Client: The target is a bifunctional folate synthesis protein from Bacillota.

Target sequence: MDKIEIKNLEIFANHGVFPEENILGQKFVISATLYTDTRKAGLTDELTASIHYGEVSHMITKFTKEHTYKLLEALAENLCQMLLQELPLLKMITLRVEKPWAPVGLPLETVAVEITRGWHTAYVAFGSNLGDKKKFLDDGIQGLRTTPSCEVEAVSEYLVTEPYGDVEQDEFLNGVLKLRTLLTPEELLDRLHELEAAANRERIIHWGPRTLDLDILFYDNEIIDTPDLHIPHIDMENRDFVLKPMDEIAPYYRHPVLNKTIHQLLNELLAKDNQ

Starting minibinder: MKEEYIKDGYYIIKYTFIIKNKEEKLKILEDIKEELKPYKGDKMKGNSFYEIPIKDSSIYVIDIRIKKEYLEQ

Folding the sequences together gives this model.
């Protein structure tokens, strides 16, 4: 991926855990690697087709001077988030924050934290089979739209389906959405649980029908298999209420484990069910 | 107590105080901040500090390091 580099930007600021640092300040050195597609800018010579490294340098300087954090990690994290949210062409950033004059009391050249952050693509399945189903789904989707680190890029039509398994419950309303996110898979899962919990506070019955279900289907091309999180989602290839709305919004997305497109998986499921 | 000297290419301002508590140290740091205003921020590098406990107090030492080329400007 193409990149634009800002190297060794010097900023006087007050980050640190000691009052001597917070009150008197010290020199920091910040380097940023801005990952972006530069081809259009290179072919057209149009400034608006690129990221303006002069403006980014001023943004980093201003942010670093206007905030005070205890940890370099916190400064780096918040800088990355600000830049990724403010610069539409920025896909990924590697940020290095140095503290050459850190009050360690030992001879050393510098102390640094270097992190890499970027936008990720996730697909999330949603369902409801209790109460005002459309309202619960609309509220859950709106909850994601208002999450600062998330952008909802596409939402399927809602699909009426029968309950999965031989459970005596009302019909489901299902769908999927495409999400652009700065959250890690685990942070995204935690956010989805928060939204489910908010919907469930209006619930009278503790067991059985669900006011809102939110599940991660995919997160980039990652394969995660831990006790708490399975990505790609387990058994989705056998669920038409997942594959149909996925085919609507991303028919050519390739399942990283099964190595088949969503459209292929749906056709195979429908062919099997007709036997 | 204030000492000024040049070492290893830096202009150093060294302060030594006897302090009884954290509140006194914070007040001293604010006074030092005011004294250092003529040195524009990017010309200061950092500081080093330590405390030596004595009976009911501490000896607090802090030195401020200013890049020598600032003095030549």
């Amino acid at each position: 991926m193409d990149k634009i580099e800002i190297k060794n930007l010097e900023i006087f600021a007050n980050h640190g855990v000691f009052p001597e640092e917070n009150i008197l300040g010290q020199k920091f050195v910040i380097s940023a690697t801005l990952y972006t597609d530069t081809r259009k800018a290179g072919l057209t010579d149009e400034l608006t087709a690129s990221i303006h490294y002069g403006e980014v340098s001023h943004m980093i300087t201003k942010f670093t001077k206007e905030h005070t954090y205890k940890l370099l990690e916190a400064l780096a994290e918040n800088l990355c988030q600000m830049l990724l949210q403010e610069l539409p062409l920025l896909k990924m950033i590697t940020l290095r924050v140095e503290k050459p004059w850190a009050p360690v009391g030992l001879p050393l050249e510098t102390v640094a934290v270097e992190i890499t952050r970027g936008w990720h693509t996730a697909y999330v399945a949603f369902g409801s089979n209790l109460g005002d189903k459309k309202k619960f789904l609309d509220d859950g989707i709106q909850g994601l739209r208002t999450t600062p680190s998330c952008e909802v890029e596409a939402v399927s039509e809602y699909l009426v389906t029968e309950p999965y398994g031989d459970v005596e419950q009302d019909e489901f309303l299902n769908g999927v959405l495409k999400l652009r996110t700065l959250l890690t898979p685990e942070e995204l899962l935690d956010r989805l649980h928060e939204l489910e919990a908010a919907a469930n506070r209006e619930r009278i019955i503790h067991w059985g029908p669900r006011t809102l279900d939110l599940d991660i289907l995919f997160y980039d091309n990652e394969i995660i298999d831990t006790p708490d999180l399975h990505i790609p989602h387990i058994d989705m290839e056998n669920r038409d209420f997942v594959l149909k709305p996925m085919d609507e919004i991303a028919p050519y997305y390739r399942h990283p484990v099964l190595n088949k497109t969503i459209h292929q998986l749906l056709n195979e499921l429908l062919a099997k069910d007709n036997q | 107590m204030k000492e000024e000297y040049i070492k290893d290419g830096y202009y150093i301002i060294k302060y030594t105080f006897i302090i009884k508590n954290k509140e006194e140290k914070l007040k001293i740091l604010e006074d030092i901040k005011e004294e250092l205003k003529p040195y524009k921020g990017d010309k200061m590098k950092g500081n080093s500090f330590y405390e030596i406990p004595i009976k009911d107090s501490s000896i607090y030492v802090i030195d401020i390091r200013i890049k020598k080329e600032y003095l030549e400007q």

Consultant: All structures and binding outcomes here are computer predictions, not measurements.

Client: What happens to the binder with phenylalanine in place of Leu29, tyrosine in place of Lys45 and aspartate in place of Tyr60?

Consultant: Predicted binding falls sharply, with no reliable complex, so the parent stays. Leu29, on the binder's first helix, rests against target Pro19, Glu20, Ile23 and Leu24, where a ring may not fit. Binder Tyr60 hydrogen-bonds to target Glu20, which aspartate would probably repel. No single substitution can be blamed.

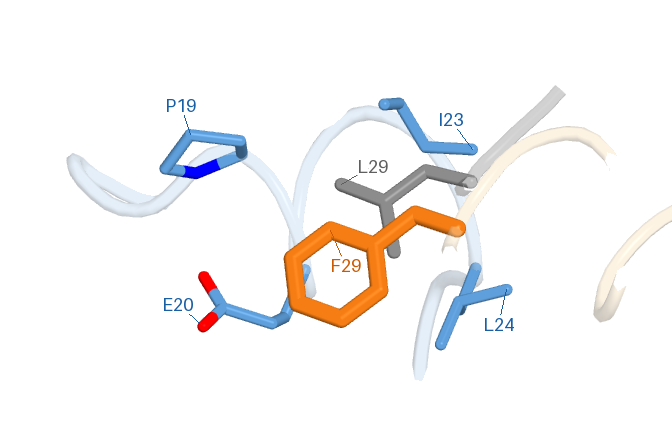
Phenylalanine in place of Leu29 beside target Pro19, Glu20, Ile23 and Leu24, with old side chains gray, new ones orange and target residues blue. These views use one predicted model apiece and draw its polar contacts as dashes; the text follows the consensus of the predictions, so the two can differ.

Client: And serine in place of Glu30, threonine in place of Lys45 and leucine in place of Phe49?

Consultant: That scores far below the parent, with no dependable placement. Binder Glu30 only grazes the target, but the others sit on the binder's third strand: Lys45 against target Lys27 and Trp101, Phe49 against target Phe18, Glu20 and Pro103. Smaller side chains may leave those surfaces uncovered.

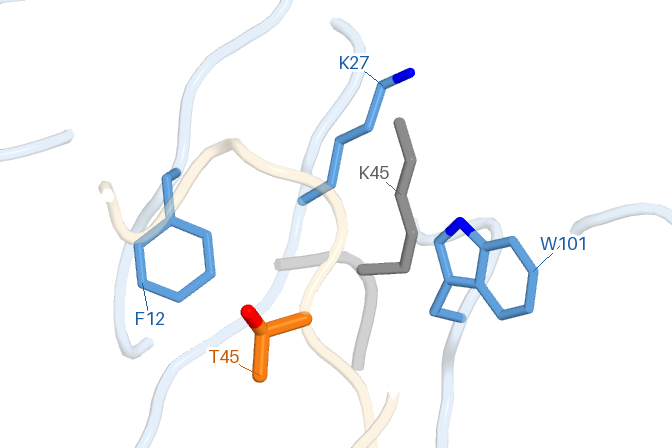
Threonine in place of Lys45, overlaid on the parent's pose near target Phe12, Lys27 and Trp101.

Client: What about alanine in place of Gly46, lysine in place of Tyr60 and phenylalanine in place of Ile62?

Consultant: Together they are predicted to be very harmful, and the binder finds no settled position. Tyr60 and Ile62, on its fourth strand, both lie against target Glu20. Lysine offers a complementary charge, but perhaps cannot reproduce tyrosine's packing and hydrogen bond. The other substitutions may add crowding.

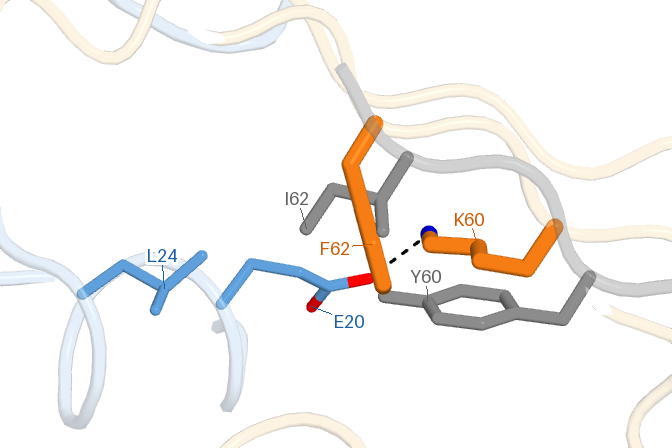
Lysine in place of Tyr60 and phenylalanine in place of Ile62, near target Glu20 and Leu24.

Client: Suppose we use phenylalanine in place of Leu29, tyrosine in place of Lys33 and aspartate in place of Tyr60?

Consultant: It is a far poorer predicted binder, without a credible complex. Binder Lys33 normally leans on target Ile23. The substitutions at 29 and 60 recur from the first design, now with Lys45 intact, so suspicion falls on that pair.

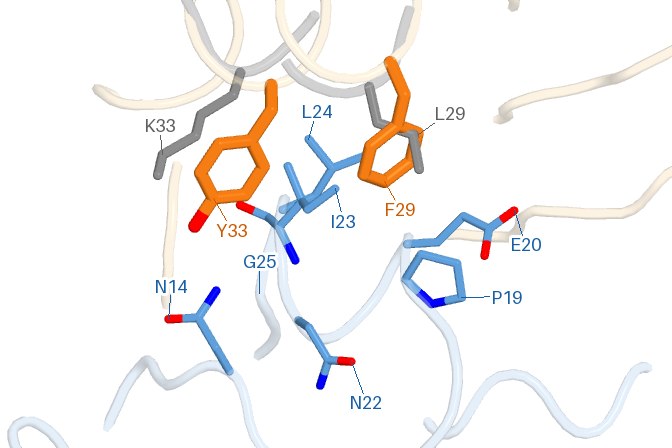
Phenylalanine in place of Leu29 and tyrosine in place of Lys33, overlaid on the parent's pose near target Pro19, Glu20, Ile23 and Leu24.

Client: How about arginine in place of Lys45 and histidine in place of Arg65?

Consultant: The pair is predicted to boost binding, and this becomes the parent. Binder Arg45 keeps the backbone hydrogen bond to target Lys27 and the packing on Lys27 and Trp101. Binder His65 still touches that tryptophan. Unchanged contacts leave the gain unexplained, though flat side chains may suit the indole ring.

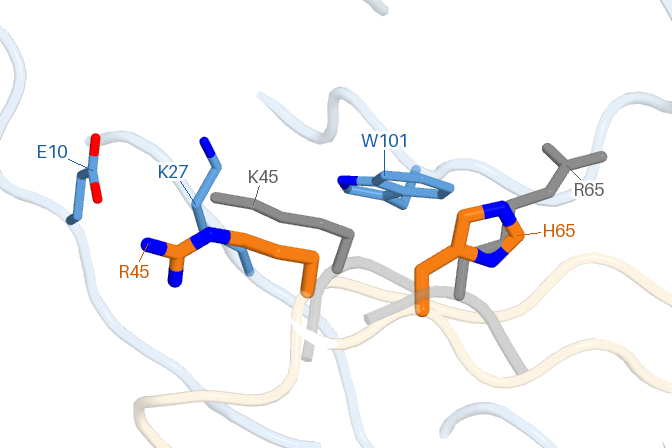
Arginine in place of Lys45 and histidine in place of Arg65, near target Glu10, Lys27 and Trp101.

Client: What of glutamine in place of Glu30 and alanine in place of Met44?

Consultant: This scores below the new parent. Binder position 30 brushes target Ile23 either way. Met44, in a binder loop, packs against target Phe12, whereas alanine makes no lasting contact. Binder Asp42 moves against that ring, apparently without making up the loss.

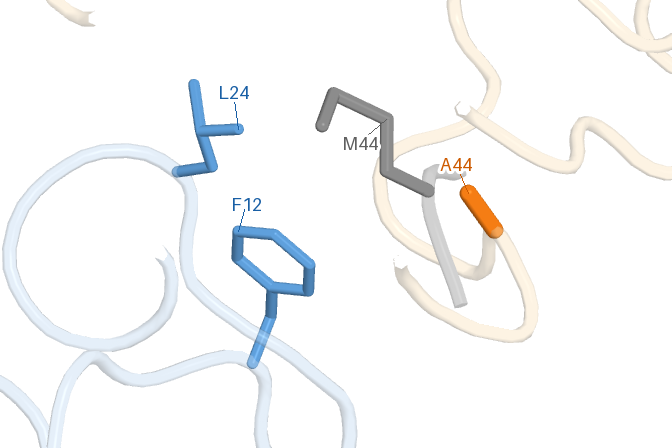
Alanine in place of Met44, near target Phe12 and Leu24.

Client: And proline in place of Lys43, leucine in place of Asn47 and threonine in place of Ser48?

Consultant: They are predicted to diminish binding. Binder Asn47 hydrogen-bonds to the backbone of target Gly25, which leucine's side chain cannot do, though it packs on target Glu20 and Leu24. Binder Arg45 trades its backbone bond with target Lys27 for one to Trp101, while binder Tyr10 and Ile62 lose their packing. The strand may have shifted.

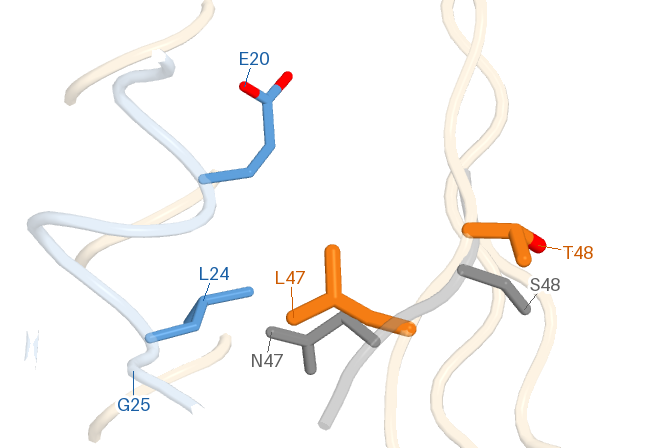
Leucine in place of Asn47 and threonine in place of Ser48, near target Glu20, Leu24 and Gly25.

Client: What does isoleucine in place of Asp42 do, with alanine in place of Met44?

Consultant: It makes a poorer predicted binder. Binder Ile42 only skims target Phe12, as aspartate does, and Ala44 gives up methionine's hold on that ring. The extra hydrophobic side chain seems poorly placed to compensate.

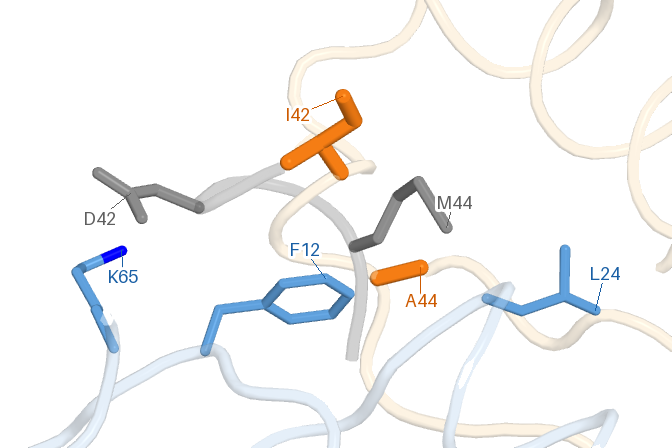
Alanine in place of Met44 and isoleucine in place of Asp42, near target Phe12, Leu24 and Lys65.

Client: How do valine in place of Lys25, proline in place of Arg45 and isoleucine in place of Phe49 fare?

Consultant: They score far below the parent, leaving the binder's position uncertain. Valine cannot keep binder Lys25's salt bridge to target Glu20. Proline lacks an amide hydrogen and may disrupt backbone pairing with target Lys27, while isoleucine removes the ring beside target Phe18. Any of these could contribute.

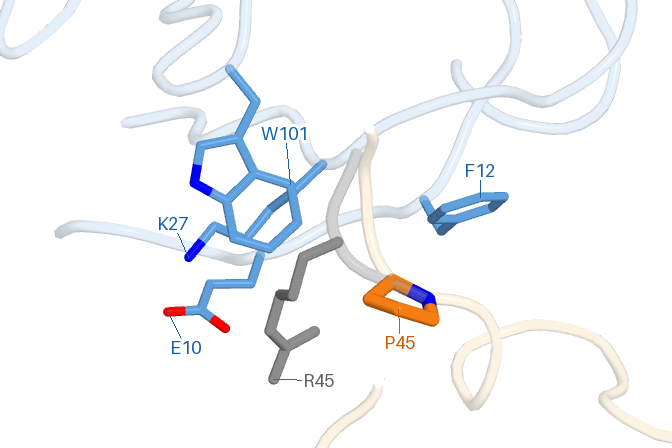
Proline in place of Arg45, near target Glu10, Phe12, Lys27 and Trp101.

Client: What about glutamine in place of Glu30 with threonine in place of Ser48?

Consultant: These are predicted to be harmless, scoring about level, and the parent stays. Binder Gln30 remains peripheral, and Thr48 adds packing on target Trp101 without evident benefit. By inference, the earlier losses involving these substitutions owe more to their companions at 44, and at 43 or 47.

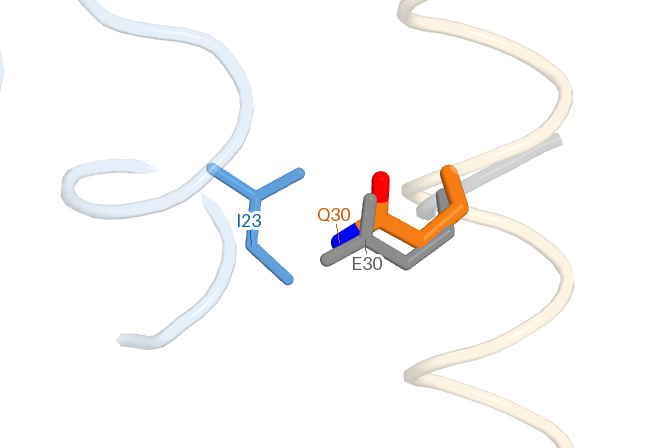
Glutamine in place of Glu30, beside target Ile23.

Client: And tyrosine in place of Leu29, tyrosine in place of Arg45 and leucine in place of Ile62?

Consultant: Predicted binding is greatly diminished, and no convincing complex forms. As in the first design, rings occupy binder positions 29 and 45. They may be too bulky against the target's helix and Trp101, though altered packing on target Glu20 by binder position 62 could also matter.

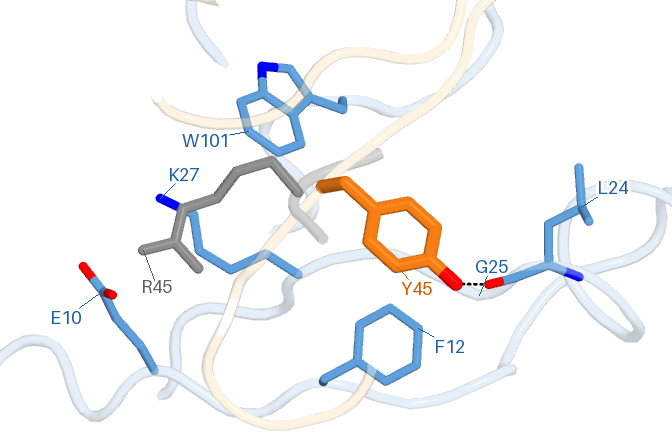
Tyrosine in place of Arg45, near target Phe12, Lys27 and Trp101.

Client: What happens with methionine in place of Tyr10 and isoleucine in place of Leu29?

Consultant: The design scores about even with the parent and is not carried forward. Met10, on the binder's second strand, still meets target Trp101, and Ile29 retains leucine's contacts from target Pro19 to Leu24. Hydrophobic side chains of comparable reach appear sufficient.

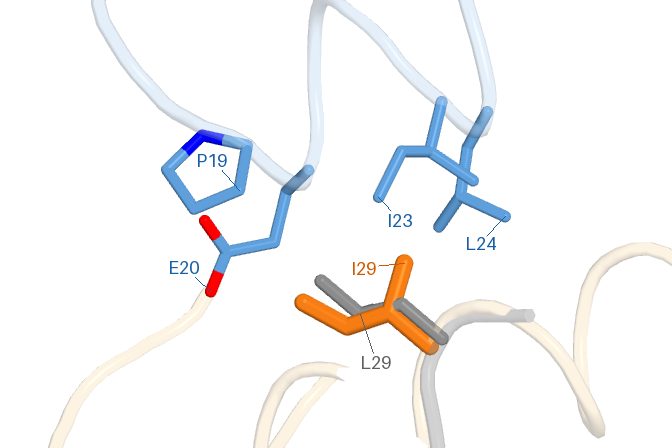
Isoleucine in place of Leu29, against target Pro19, Glu20, Ile23 and Leu24.

Client: And valine in place of Leu29, with phenylalanine in place of Met44?

Consultant: That is predicted to be harmful. The shorter binder Val29 no longer reaches target Pro19, and Phe44 lies against target Lys27 instead of Phe12. Binder Arg45 also loses its backbone bond to that lysine, and Ile62 leaves target Glu20, so either substitution may disturb the wider fit.

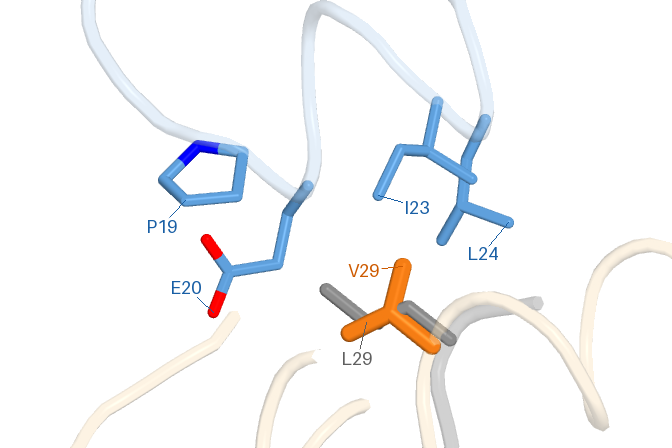
Valine in place of Leu29, near target Pro19, Glu20, Ile23 and Leu24.

Client: How about isoleucine in place of Leu26, arginine in place of Ile32 and alanine in place of Gly46?

Consultant: This scores below the parent. On the binder's helix, Ile26 keeps target Pro19 and adds Ile23, but Arg32 nearly loses target Leu24, a hydrophobic partner better suited to isoleucine. Binder Tyr10 and Ile62 lose their packing, and Arg45 its backbone bond to target Lys27, possibly because the methyl at 46 displaces the strand.

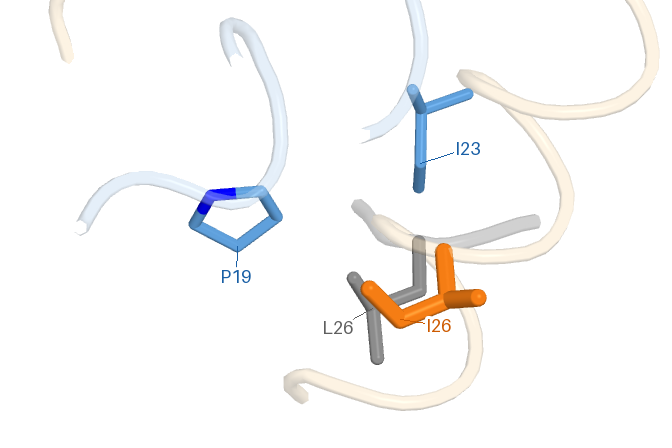
Isoleucine in place of Leu26, beside target Pro19 and Ile23.

Client: What of arginine in place of Leu29 and tyrosine in place of Gly41?

Consultant: The result is a much poorer predicted binder, with no trustworthy placement. Arginine at binder position 29 would press a charge into a largely hydrophobic patch, despite target Glu20 nearby. Tyrosine may also crowd the loop where binder Gly41 grazes target Phe12.

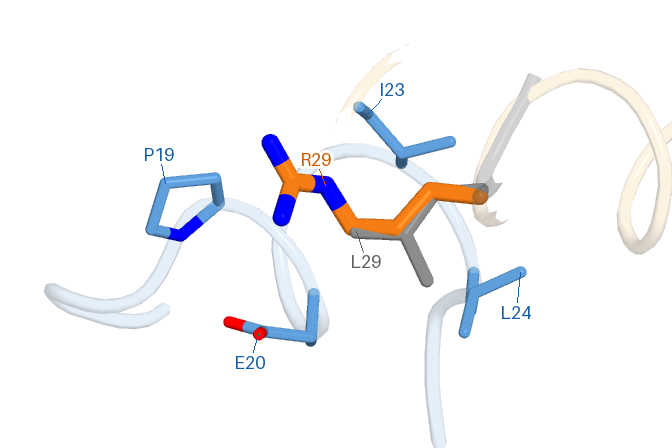
Arginine in place of Leu29, near target Pro19, Glu20, Ile23 and Leu24.

Client: And proline in place of Leu29, phenylalanine in place of Met44 and lysine in place of Arg45?

Consultant: They are predicted to be severely harmful, leaving no well-defined complex. Binder Lys45 merely restores the starting residue, and Phe44 still allows a complex when paired with valine at 29. Proline is therefore the main suspect, since it can break the helix and sacrifices leucine's packing.

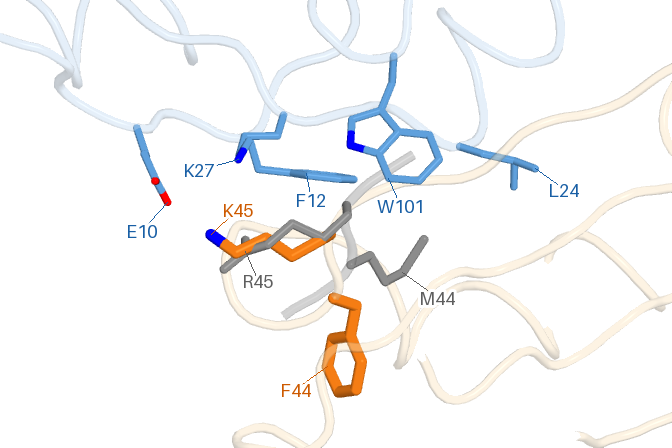
Lysine in place of Arg45 and phenylalanine in place of Met44, overlaid on the parent's pose near target Phe12, Lys27 and Trp101.

Client: What about aspartate in place of Gly41, glycine in place of Met44 and glutamine in place of Arg45?

Consultant: The combination is predicted to be helpful and becomes the parent. Binder Asp41 packs on target Phe12, which Gly44 now only brushes, and forms a salt bridge with target Lys65. Binder Gln45 keeps its backbone bond and packing, but replaces the like-charge pairing with target Lys27 with another hydrogen bond. Binder Lys67 gains a salt bridge to target Glu10. Better charge matching plausibly outweighs losing methionine, though no substitution is isolated.

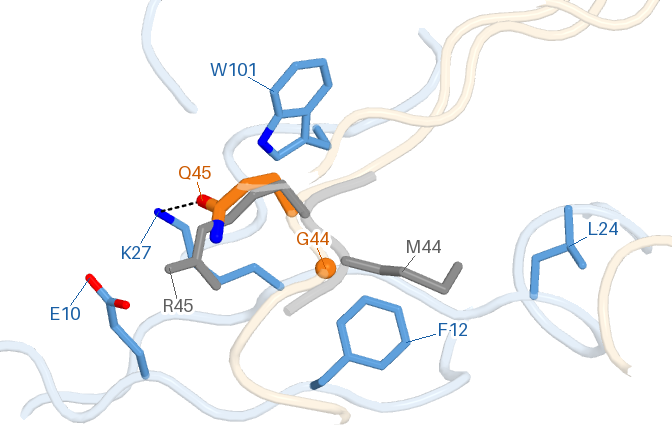
Glutamine in place of Arg45 and glycine in place of Met44, near target Glu10, Phe12, Lys27 and Trp101.

Client: Which design is best overall?

Consultant: That one, carrying Asp41, Gly44, Gln45 and His65. It is a far better predicted binder than the start, with a confidently modelled interface.

Its sequence is: MKEEYIKDGYYIIKYTFIIKNKEEKLKILEDIKEELKPYKDDKGQGNSFYEIPIKDSSIYVIDIHIKKEYLEQ

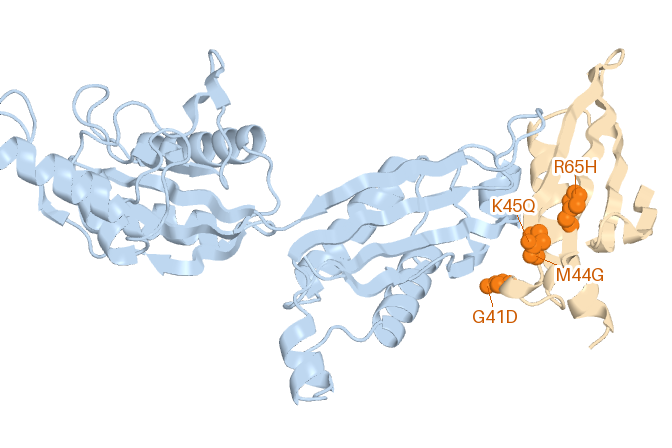
The whole final complex, with the target pale blue, the binder pale orange and side chains that differ from the start as orange spheres.

Client: What does this target want from a binder?

Consultant: The predictions favor aliphatic side chains against the target's Pro19, Ile23 and Leu24: leucine or isoleucine at binder position 29, supported by Leu26 and Ile32. Around target Glu20, they favor keeping Lys25's positive charge, Tyr60's hydrogen bond and the packing of Phe49 and Ile62.

Along the binder's third strand, they favor backbone pairing with target Lys27, a neutral hydrogen-bonding residue at 45, and Asn47 reaching target Gly25. Binder positions 10, 45 and 65 cover target Trp101, while Asp41 and Lys67 complement target Lys65 and Glu10.

They argue against rings, arginine or proline at binder position 29, tyrosine or proline at 45, charge at 60, and replacing Met44 without compensating contacts. Since every design combines substitutions, these preferences remain inferences.